# Fitting an antibody Fv to a PemK/MazF family toxin

How can a binder cover exposed hydrophobic side chains while also accommodating the charges beside them? That was the problem posed by this site on a type II toxin-antitoxin system PemK/MazF family toxin from Micromonosporaceae, where methionines, leucines and alanines lay among arginines. All structures and binding effects described here were computed, and none was measured.

Target sequence: MRRGTVVGHALRDRRFVVVSCQAITDTGTVVVAEIADAVPSGARGMLAVPLTDADPVPGAVLSWRINYMAADRLGGQLGELSAETVERLDMALRATLDL

Starting Fv: VH: QVQLVQSGAEVKKPGASVKVSCKASGYNFRYSVMSWVRQAPGQGLEWMGVIFPGLKPEYAQKLQGRVTMTTDTSTSTAYMELRSLRSDDTAVYYCARHRGLIMDVWGQGTTVTVSS VL: DIQMTQSPSSLSASVGDRVTITCRASEDISDGLSWYQQKPGKAPKLLIYAASTLETGVPSRFSGSGSGTDFTLTISSLQPEDFATYYCQQDLKLDTFGQGTKLEIK

The predicted pose of the binder on its target:
């Protein structure tokens, strides 16, 4: 499990992408961003990351829906985001976090 | 200190185009969302559209086809071009930087007057 | 499109009064609402975001409340410098503004 890995939730129909670096993820606490079914519009749409058919699931990553989770609370791995999608996610996270 | 400095006032005839610039300083322009907002004399604020550098902008539906928003990251400058001007496009035009979803810093405004 | 309706369109009040301005969204916007203050000849200034979070440097007499469709801006003790027009703005679908509420000081 690494940055860009798409995962489910252990108990709910929710999906996330891992955004933490490997050193943090290896501690057993994972920082994730939520994936929504719908693609937002306006300023929200600029901070969301629409997924493509190169990605393992449909929807959009919501860069402002960041949380930490214990690794054992995550469900199965669903695949990896494409390199292009990860680059867009990096841009959105920088904007969302005012970096 | 975050600043947005806009280009000067413009007087245009109907049918012309106008391009307003917004020069940003004091923050990372490349990774910030920006909106354009206008205000006709004696009227409220009207959101025009939004841009994130490197992405396709999104415009208010009533302006689709007449507006183009661009950025130049090498000069930290945003541009808004409005074509086929009408008298009801007379307004003060603002750029506004987003901190996340919120417009926290605004330019001083650019008055555009469309008259025959 | 989400329509944002403010009430009242204008109001007059005295220094020291408690002032309440409302904003209604045509559909549920959760807490995706901001309040702006605009003085004549000036750009708008952000007061409140996420319905109730006060922007840094804004006086504590300003507060916001609500979620869903009904939102309120309150000024607990009106000051002479609060003479302005106030706008709400939603960020759920596009980023549209209410029509404004003009606050006049008696």
């Amino acid at each position: 499990m690494r940055r860009g890995t798409v995962v489910g939730h252990a108990l709910r129909d929710r999906r996330f992408v891992v955004v933490s670096c490997q050193a943090i993820t290896d501690t057993g606490t994972v920082v994730v961003a939520e994936i929504a079914d719908a693609v937002p519009s306006g300023a929200r749409g600029m901070l969301a990351v629409p997924l493509t058919d190169a990605d393992p699931v449909p929807g959009a990553v919501l860069s402002w829906r960041i949380n930490y989770m214990a690794a054992d609370r995550l469900g199965g791995q669903l695949g990896e985001l494409s390199a292009e999608t990860v680059e867009r996610l990096d841009m959105a996270l920088r904007a969302t976090l005012d970096l | 200190q975050v600043q947005l400095v806009q280009s000067g006032a413009e007087v245009k005839k109907p049918g012309a185009s106008v391009k307003v610039s917004c020069k940003a300083s004091g923050y990372n322009f490349r990774y910030s969302v920006m909106s354009w907002v206008r205000q006709a004399p004696g009227q409220g604020l009207e959101w025009m559209g939004v841009i994130f550098p490197g992405l396709k902008p999104e415009y208010a539906q009533k302006l689709q086809g007449r507006v183009t928003m661009t950025t130049d990251t090498s000069t930290s400058t945003a541009y808004m071009e409005l074509r086929s001007l009408r008298s009801d496009d007379t307004a003060v035009y603002y750029c506004a930087r987003h901190r996340g979803l919120i417009m926290d810093v605004w330019g001083q405004g650019t008055t555009v007057t469309v008259s025959s | 499109d989400i329509q944002m309706t403010q009430s009242p369109s204008s109001l007059s009040a005295s220094v020291g009064d408690r002032v309440t301005i409302t904003c209604r969204a045509s559909e549920d916007i959760s807490d995706g609402l901001s309040w702006y203050q605009q003085k004549p000849g000036k750009a708008p200034k952000l007061l409140i975001y996420a319905a109730s979070t006060l922007e840094t440097g804004v006086p504590s007499r300003f507060s916001g409340s609500g979620s869903g469709t009904d939102f309120t801006l309150t000024i607990s003790s009106l000051q002479p410098e609060d003479f302005a027009t106030y706008y709400c703005q939603q960020d759920l679908k596009l980023d549209t503004f209410g029509q404004g509420t003009k606050l006049e000081i008696k």

Numbering is sequential along each chain. Antibody residues are marked VH or VL, and unmarked residues belong to the target. Each trial made replacements in the baseline, the best design up to that point.

## The third loops and the surface around target R44

Trial 1, VH L101F + VL L92W, gave a predicted gain. VH L101 had rested against target A43, R44 and L47, and phenylalanine kept those contacts while reaching W64. VL L92 had only grazed the target, whereas tryptophan packed against R44. Broad rings can cover both hydrophobic surface and the flat end of an arginine, which may explain the result. Both replacements entered the baseline.

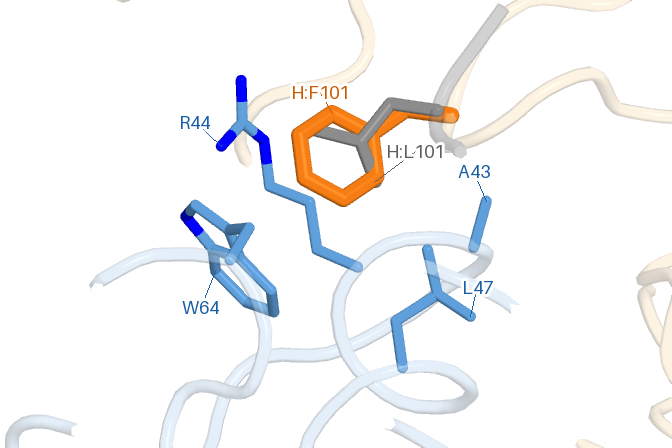
VH L101F is shown with the old side chain in gray, the new one in orange, and target A43, R44, L47 and W64 in blue. The close-ups each come from a single predicted structure, whose polar contacts are dashed; the text follows the consensus of the predictions, so the two can differ.

In trial 2, VH E58L + VL D91K, predicted affinity was far lower. VH E58 had hydrogen-bonded to the target G42 backbone, and VL D91 had formed a salt bridge with R44. The variant could not be placed reliably, so its contacts were unknown. Leucine's side chain cannot hydrogen-bond, however, and lysine would be expected to repel arginine.

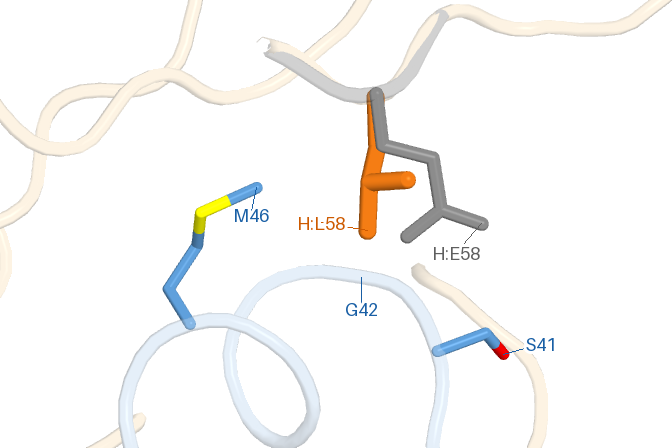
VH E58L is laid onto the baseline's pose beside target S41, G42 and M46.

## The helix bearing target M91 and R94

Trial 3 combined VH Y31E + VH K56A and produced a predicted loss. The tyrosine had covered target M91 and R94. Glutamate formed a salt bridge with R94 but left M91, as did VH L55, while VH position 56 stayed marginal to the interface. The new charge pair apparently did not repay the lost hydrophobic packing.

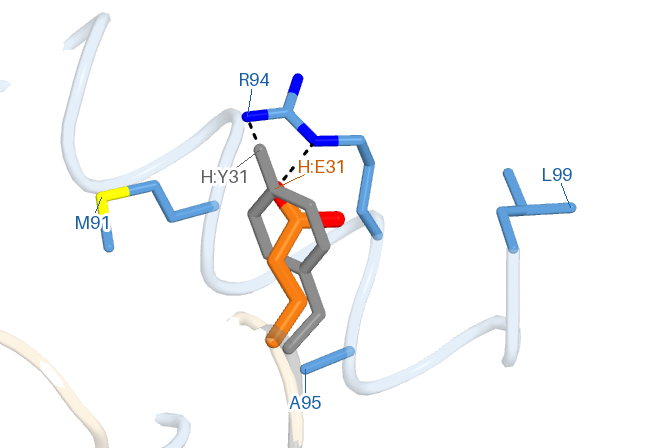
VH Y31E appears with target M91, R94, A95 and L99.

## The target backbone from S41 to A43

With VH P57G + VL L94F, trial 4 left predicted affinity essentially unchanged, and the baseline stayed. Leucine and phenylalanine both lay against target S41 and hydrogen-bonded to it through their own backbone, a bond that needs no particular side chain. VH position 57 only brushed M46 in either form.

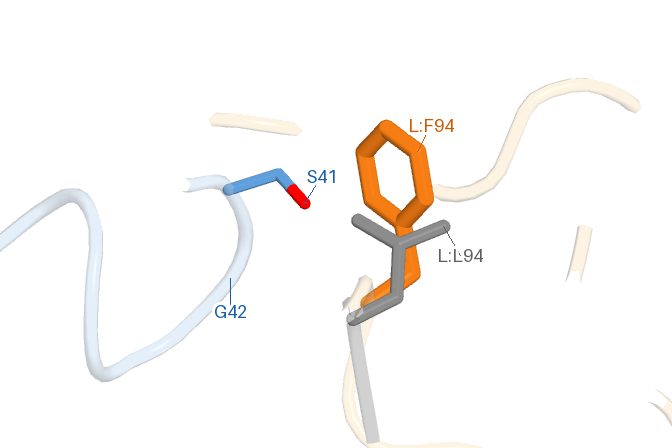
VL L94F is drawn beside target S41 and G42.

Trial 5 introduced VL G32A + VL D95H, and predicted affinity was higher. Histidine preserved the aspartate's hydrogen bond to the target A43 backbone and added packing against that residue. VL position 32 remained at the fringe of R44. A closer fit around A43 was a plausible cause, although the replacements were not separated. Both were carried forward.

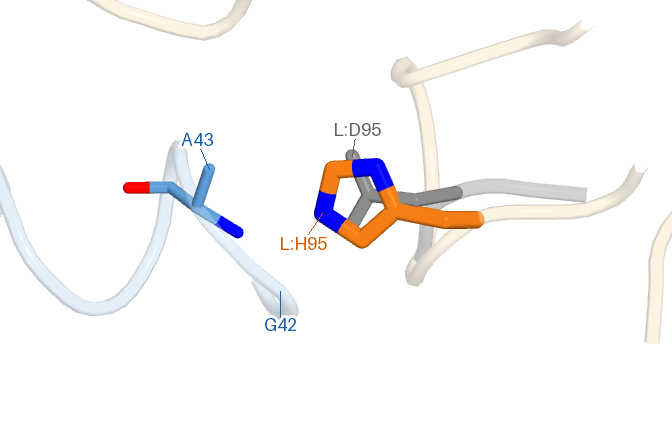
VL D95H is shown next to target G42 and A43.

## The patch spanning target A43, L47 and W64

Trial 6, VH Y31F + VH V50L + VH F101I, brought a large predicted loss. VH I101 touched target A43 and R44 but missed L47 and W64, and VH V33 also lost its contacts with A43 and L47. VH F31 kept M91 and R94 but not A95, while VH L50 added A43. Thinner coverage of the hydrophobic surface probably contributed.

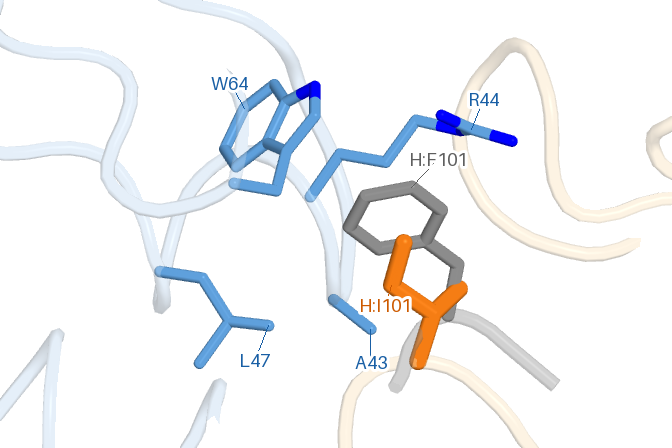
VH F101I appears among target A43, R44, L47 and W64.

For VL K93S + VL H95F in trial 7, predicted affinity was much lower. VL K93 had scarcely met the target, but VL H95 had both packed against A43 and bonded to its backbone. No dependable binding geometry emerged for the variant. Phenylalanine lacks histidine's ring nitrogens, so the loss of a polar partner for that backbone was one possible explanation.

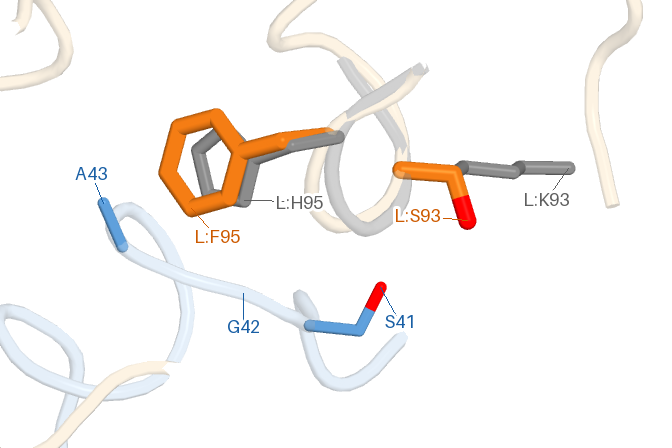
VL K93S + VL H95F are overlaid on the baseline's pose near target S41, G42 and A43.

Trial 8 paired VH F101I + VL W92F, with a predicted loss. Isoleucine again traded target L47 and W64 for A43, and the smaller VL ring only skimmed R44. An aromatic side chain alone was therefore insufficient to keep that contact in this variant, which suggested that tryptophan's size mattered.

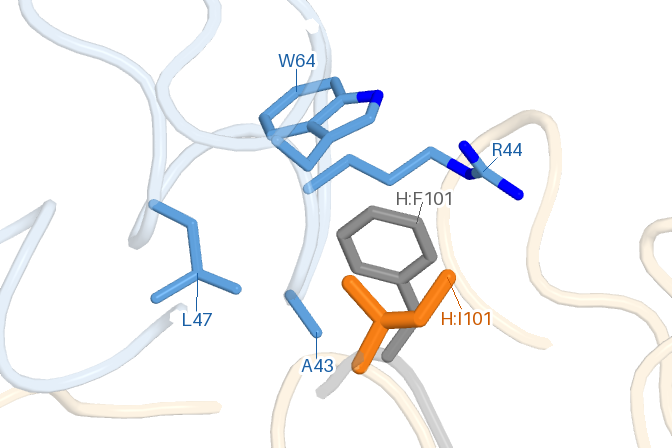
VH F101I is viewed against target A43, R44, L47 and W64.

VH R30K + VH I51F + VH F101I, in trial 9, led to a steep predicted loss. Isoleucine behaved as before, and the other replaced positions had little or no target contact. Elsewhere, VH N28 lost a hydrogen bond to the L99 backbone and VH H98 left A43. Because the loss exceeded that of trial 8, the peripheral replacements may have disturbed the loops indirectly.

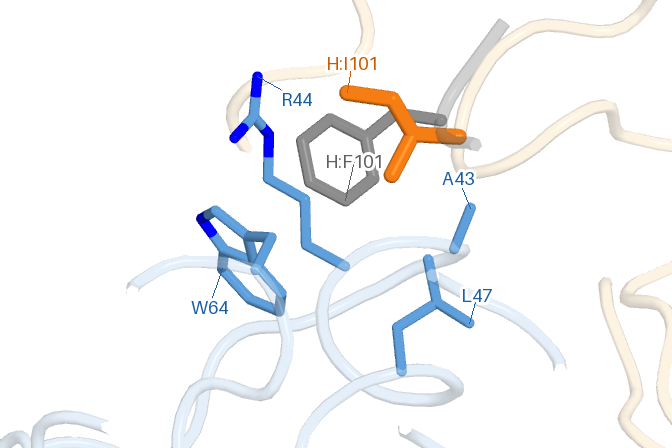
Target A43, R44, L47 and W64 are drawn around VH F101I.

Trial 10 made VH F101V + VL W92L, and predicted affinity was lower. Valine met target A43 and R44 but fell short of L47 and W64, while leucine gave up most of the VL tryptophan's contact with R44. The bond from VH N28 to L99 also disappeared. Both new side chains were hydrophobic, but they seemed to lack the necessary reach.

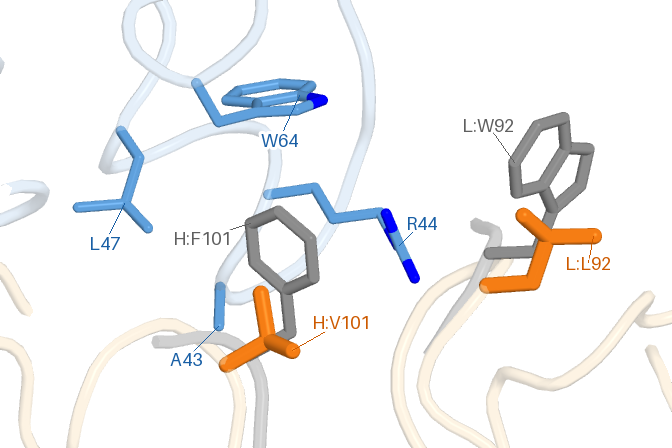
VH F101V + VL W92L are shown with target A43, R44, L47 and W64.

## The edge at target S41 and its neighbor R44

Trial 11, VH P53V + VL L33V + VL L94Q, yielded a predicted gain. VL Q94 retained the backbone hydrogen bond to target S41 without leucine's packing. VH position 53 still only grazed M91, and VL position 33 had no lasting target contact. The contacts did not explain the gain. All three replacements joined the baseline.

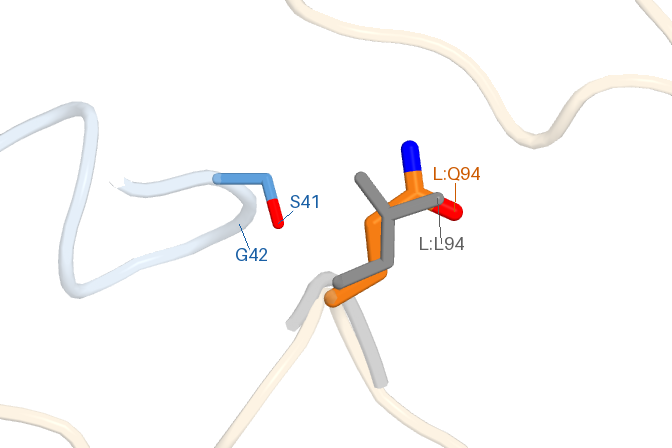
VL L94Q appears beside target S41 and G42.

In trial 12, VH F101L + VL T53S + VL W92L lowered predicted affinity. VH L101 contacted target A43 and R44 without reaching L47 or W64, and VL L92 merely brushed S41 and R44. VL position 53 made no steady contact either way. Undoing the replacements of trial 1 thus supported the value of the aromatic pair.

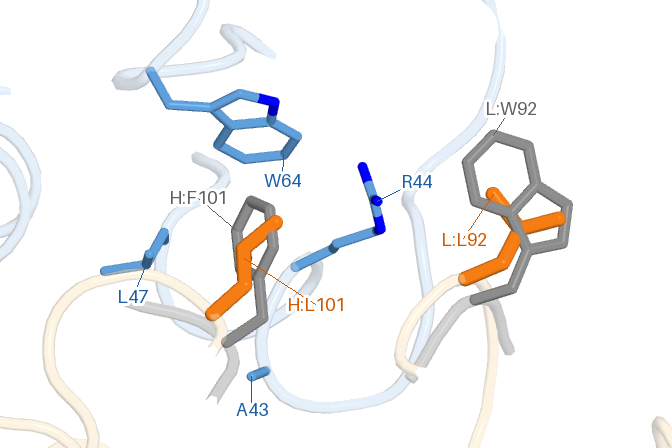
VH F101L + VL W92L are drawn against target A43, R44, L47 and W64.

## The methionine surface at target M46 and M91

Trial 13 combined VH F52I + VH E58L + VH G100V, and the predicted loss was large. VH F52 had spanned target M46, M91 and A95, VH E58 had bonded to the G42 backbone, and VH G100 had lain just within reach of A43 and L47. The variant's placement was uncertain. A missing ring, a missing hydrogen bond and crowding at the former glycine were all possible causes.

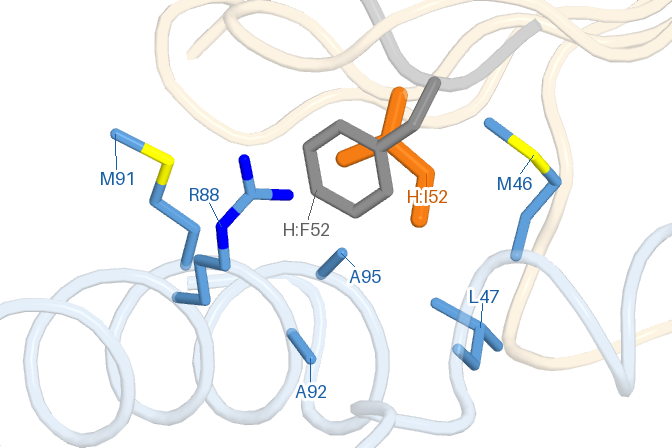
VH F52I is shown among target M46, L47, R88, M91, A92 and A95.

After VH Y31W + VH K56W in trial 14, predicted affinity was far lower. VH W31 covered target M91 and R94 as tyrosine had, and VH W56 gained packing on M46 and R88. These contacts did not account for the loss, a reminder that touching more of the target need not improve a design.

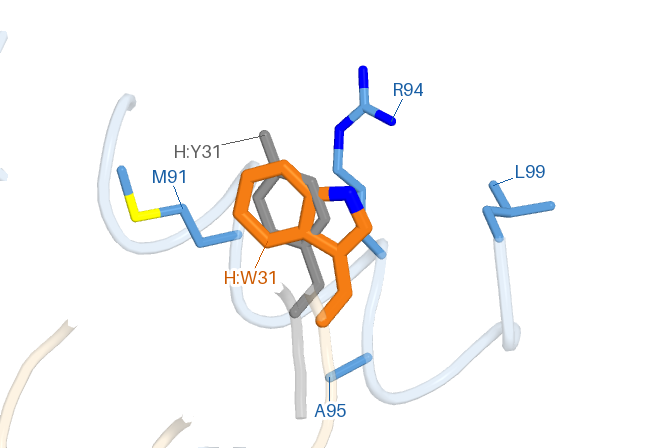
VH Y31W is pictured with target M91, R94, A95 and L99.

## The central helix from target A43 to L47

Trial 15, VH F101L + VL Q94L + VL H95D, resulted in a large predicted loss. VH L101 again missed target L47 and W64. VL D95 kept the bond to the A43 backbone, but it and VH H98 no longer packed there, while VL L94 regained packing on S41. The drop was greater than in trial 12, suggesting that one or both VL reversions added to the cost.

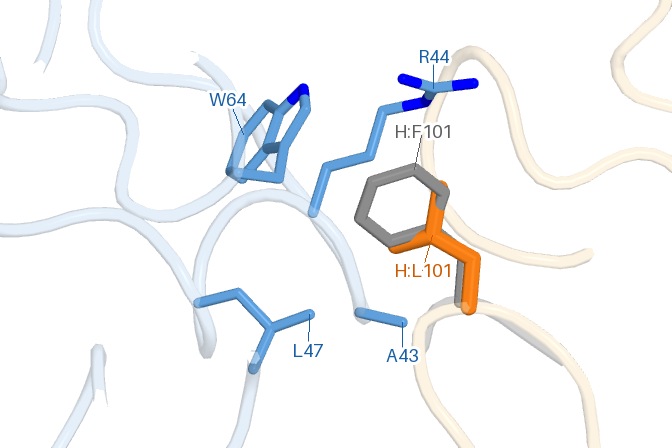
VH F101L appears next to target A43, R44, L47 and W64.

With VH V33H + VH V50M, trial 16 had much lower predicted affinity. Both valines had touched target M46. Their larger successors kept that contact and added A43, with histidine also reaching L47. Meanwhile VH L55 lost M91 and VH H98 lost A43, so the extra bulk may have displaced neighboring side chains.

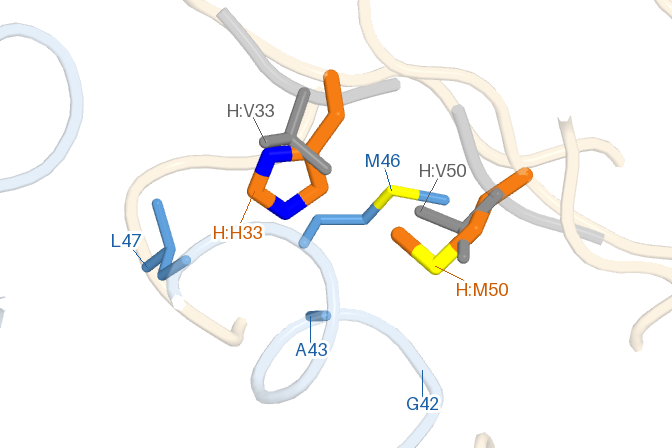
VH V33H + VH V50M are shown with target G42, A43, M46 and L47.

Trial 17 introduced VH Y31L + VH F52L + VH F101R and incurred a severe predicted loss. The original rings had together covered much of the site, including target M46, L47, W64 and M91. Modelling gave no trustworthy arrangement for the variant. Removing those rings while placing a positive charge near R44 probably compromised both shape and electrostatics.

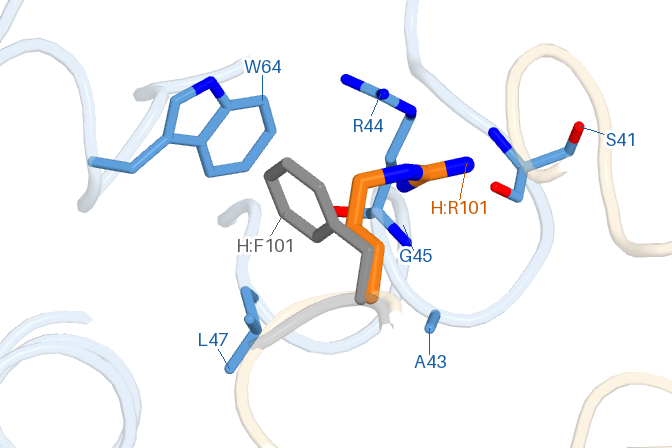
VH F101R is drawn with target S41, A43, R44, G45, L47 and W64.

In trial 18, VH I51L + VH F101A, predicted affinity fell sharply. VH I51 had hardly touched target M46, whereas VH F101 had lain across R44, L47 and W64. The new complex was too uncertain to assign contacts, but alanine's methyl group was unlikely to fill the space left by the ring.

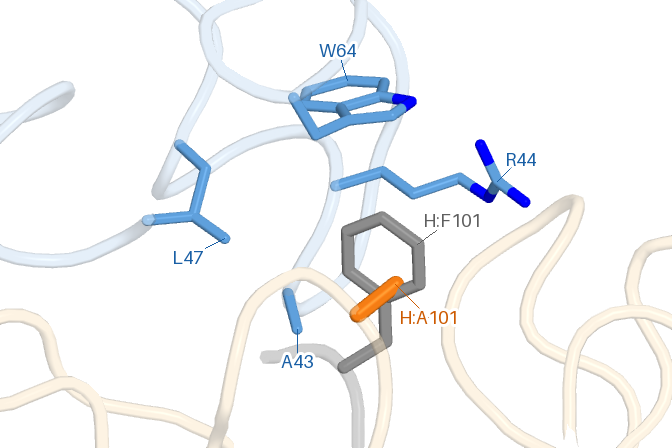
VH F101A is viewed beside target A43, R44, L47 and W64.

## The whole interface

The best design was the baseline established in trial 11, with predicted affinity far higher than at the start. It carried VH P53V + VH L101F + VL G32A + VL L33V + VL L92W + VL L94Q + VL D95H.

Final Fv: VH: QVQLVQSGAEVKKPGASVKVSCKASGYNFRYSVMSWVRQAPGQGLEWMGVIFVGLKPEYAQKLQGRVTMTTDTSTSTAYMELRSLRSDDTAVYYCARHRGFIMDVWGQGTTVTVSS VL: DIQMTQSPSSLSASVGDRVTITCRASEDISDAVSWYQQKPGKAPKLLIYAASTLETGVPSRFSGSGSGTDFTLTISSLQPEDFATYYCQQDWKQHTFGQGTKLEIK

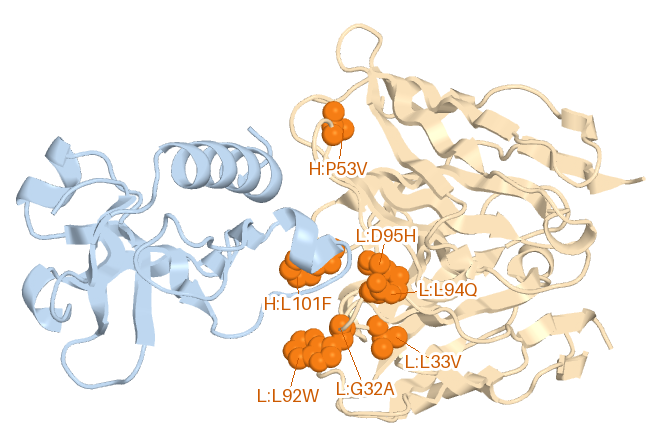
The final complex is shown with the target in pale blue, the binder in pale orange, and side chains that differ from the start as orange spheres.

The predictions favored aromatic coverage of the site: VH F101 across target R44, L47 and W64, VL W92 against R44, VH F52 over M46, M91 and A95, and VH Y31 on M91 and R94. Around these rings they favored polar partners, namely acidic VL D91 for R44, VH E58 for the G42 backbone and VL H95 for the A43 backbone. Compact valines suited VH positions 33 and 50, while VL position 94 kept its backbone bond to S41 with varied side chains.

Because replacements always came in groups, these preferences remained inferences. The predictions disfavored designs that removed the ring at VH position 101, put positive charge near target R44, exchanged hydrogen-bonding side chains for hydrocarbons, or added bulk around target M46.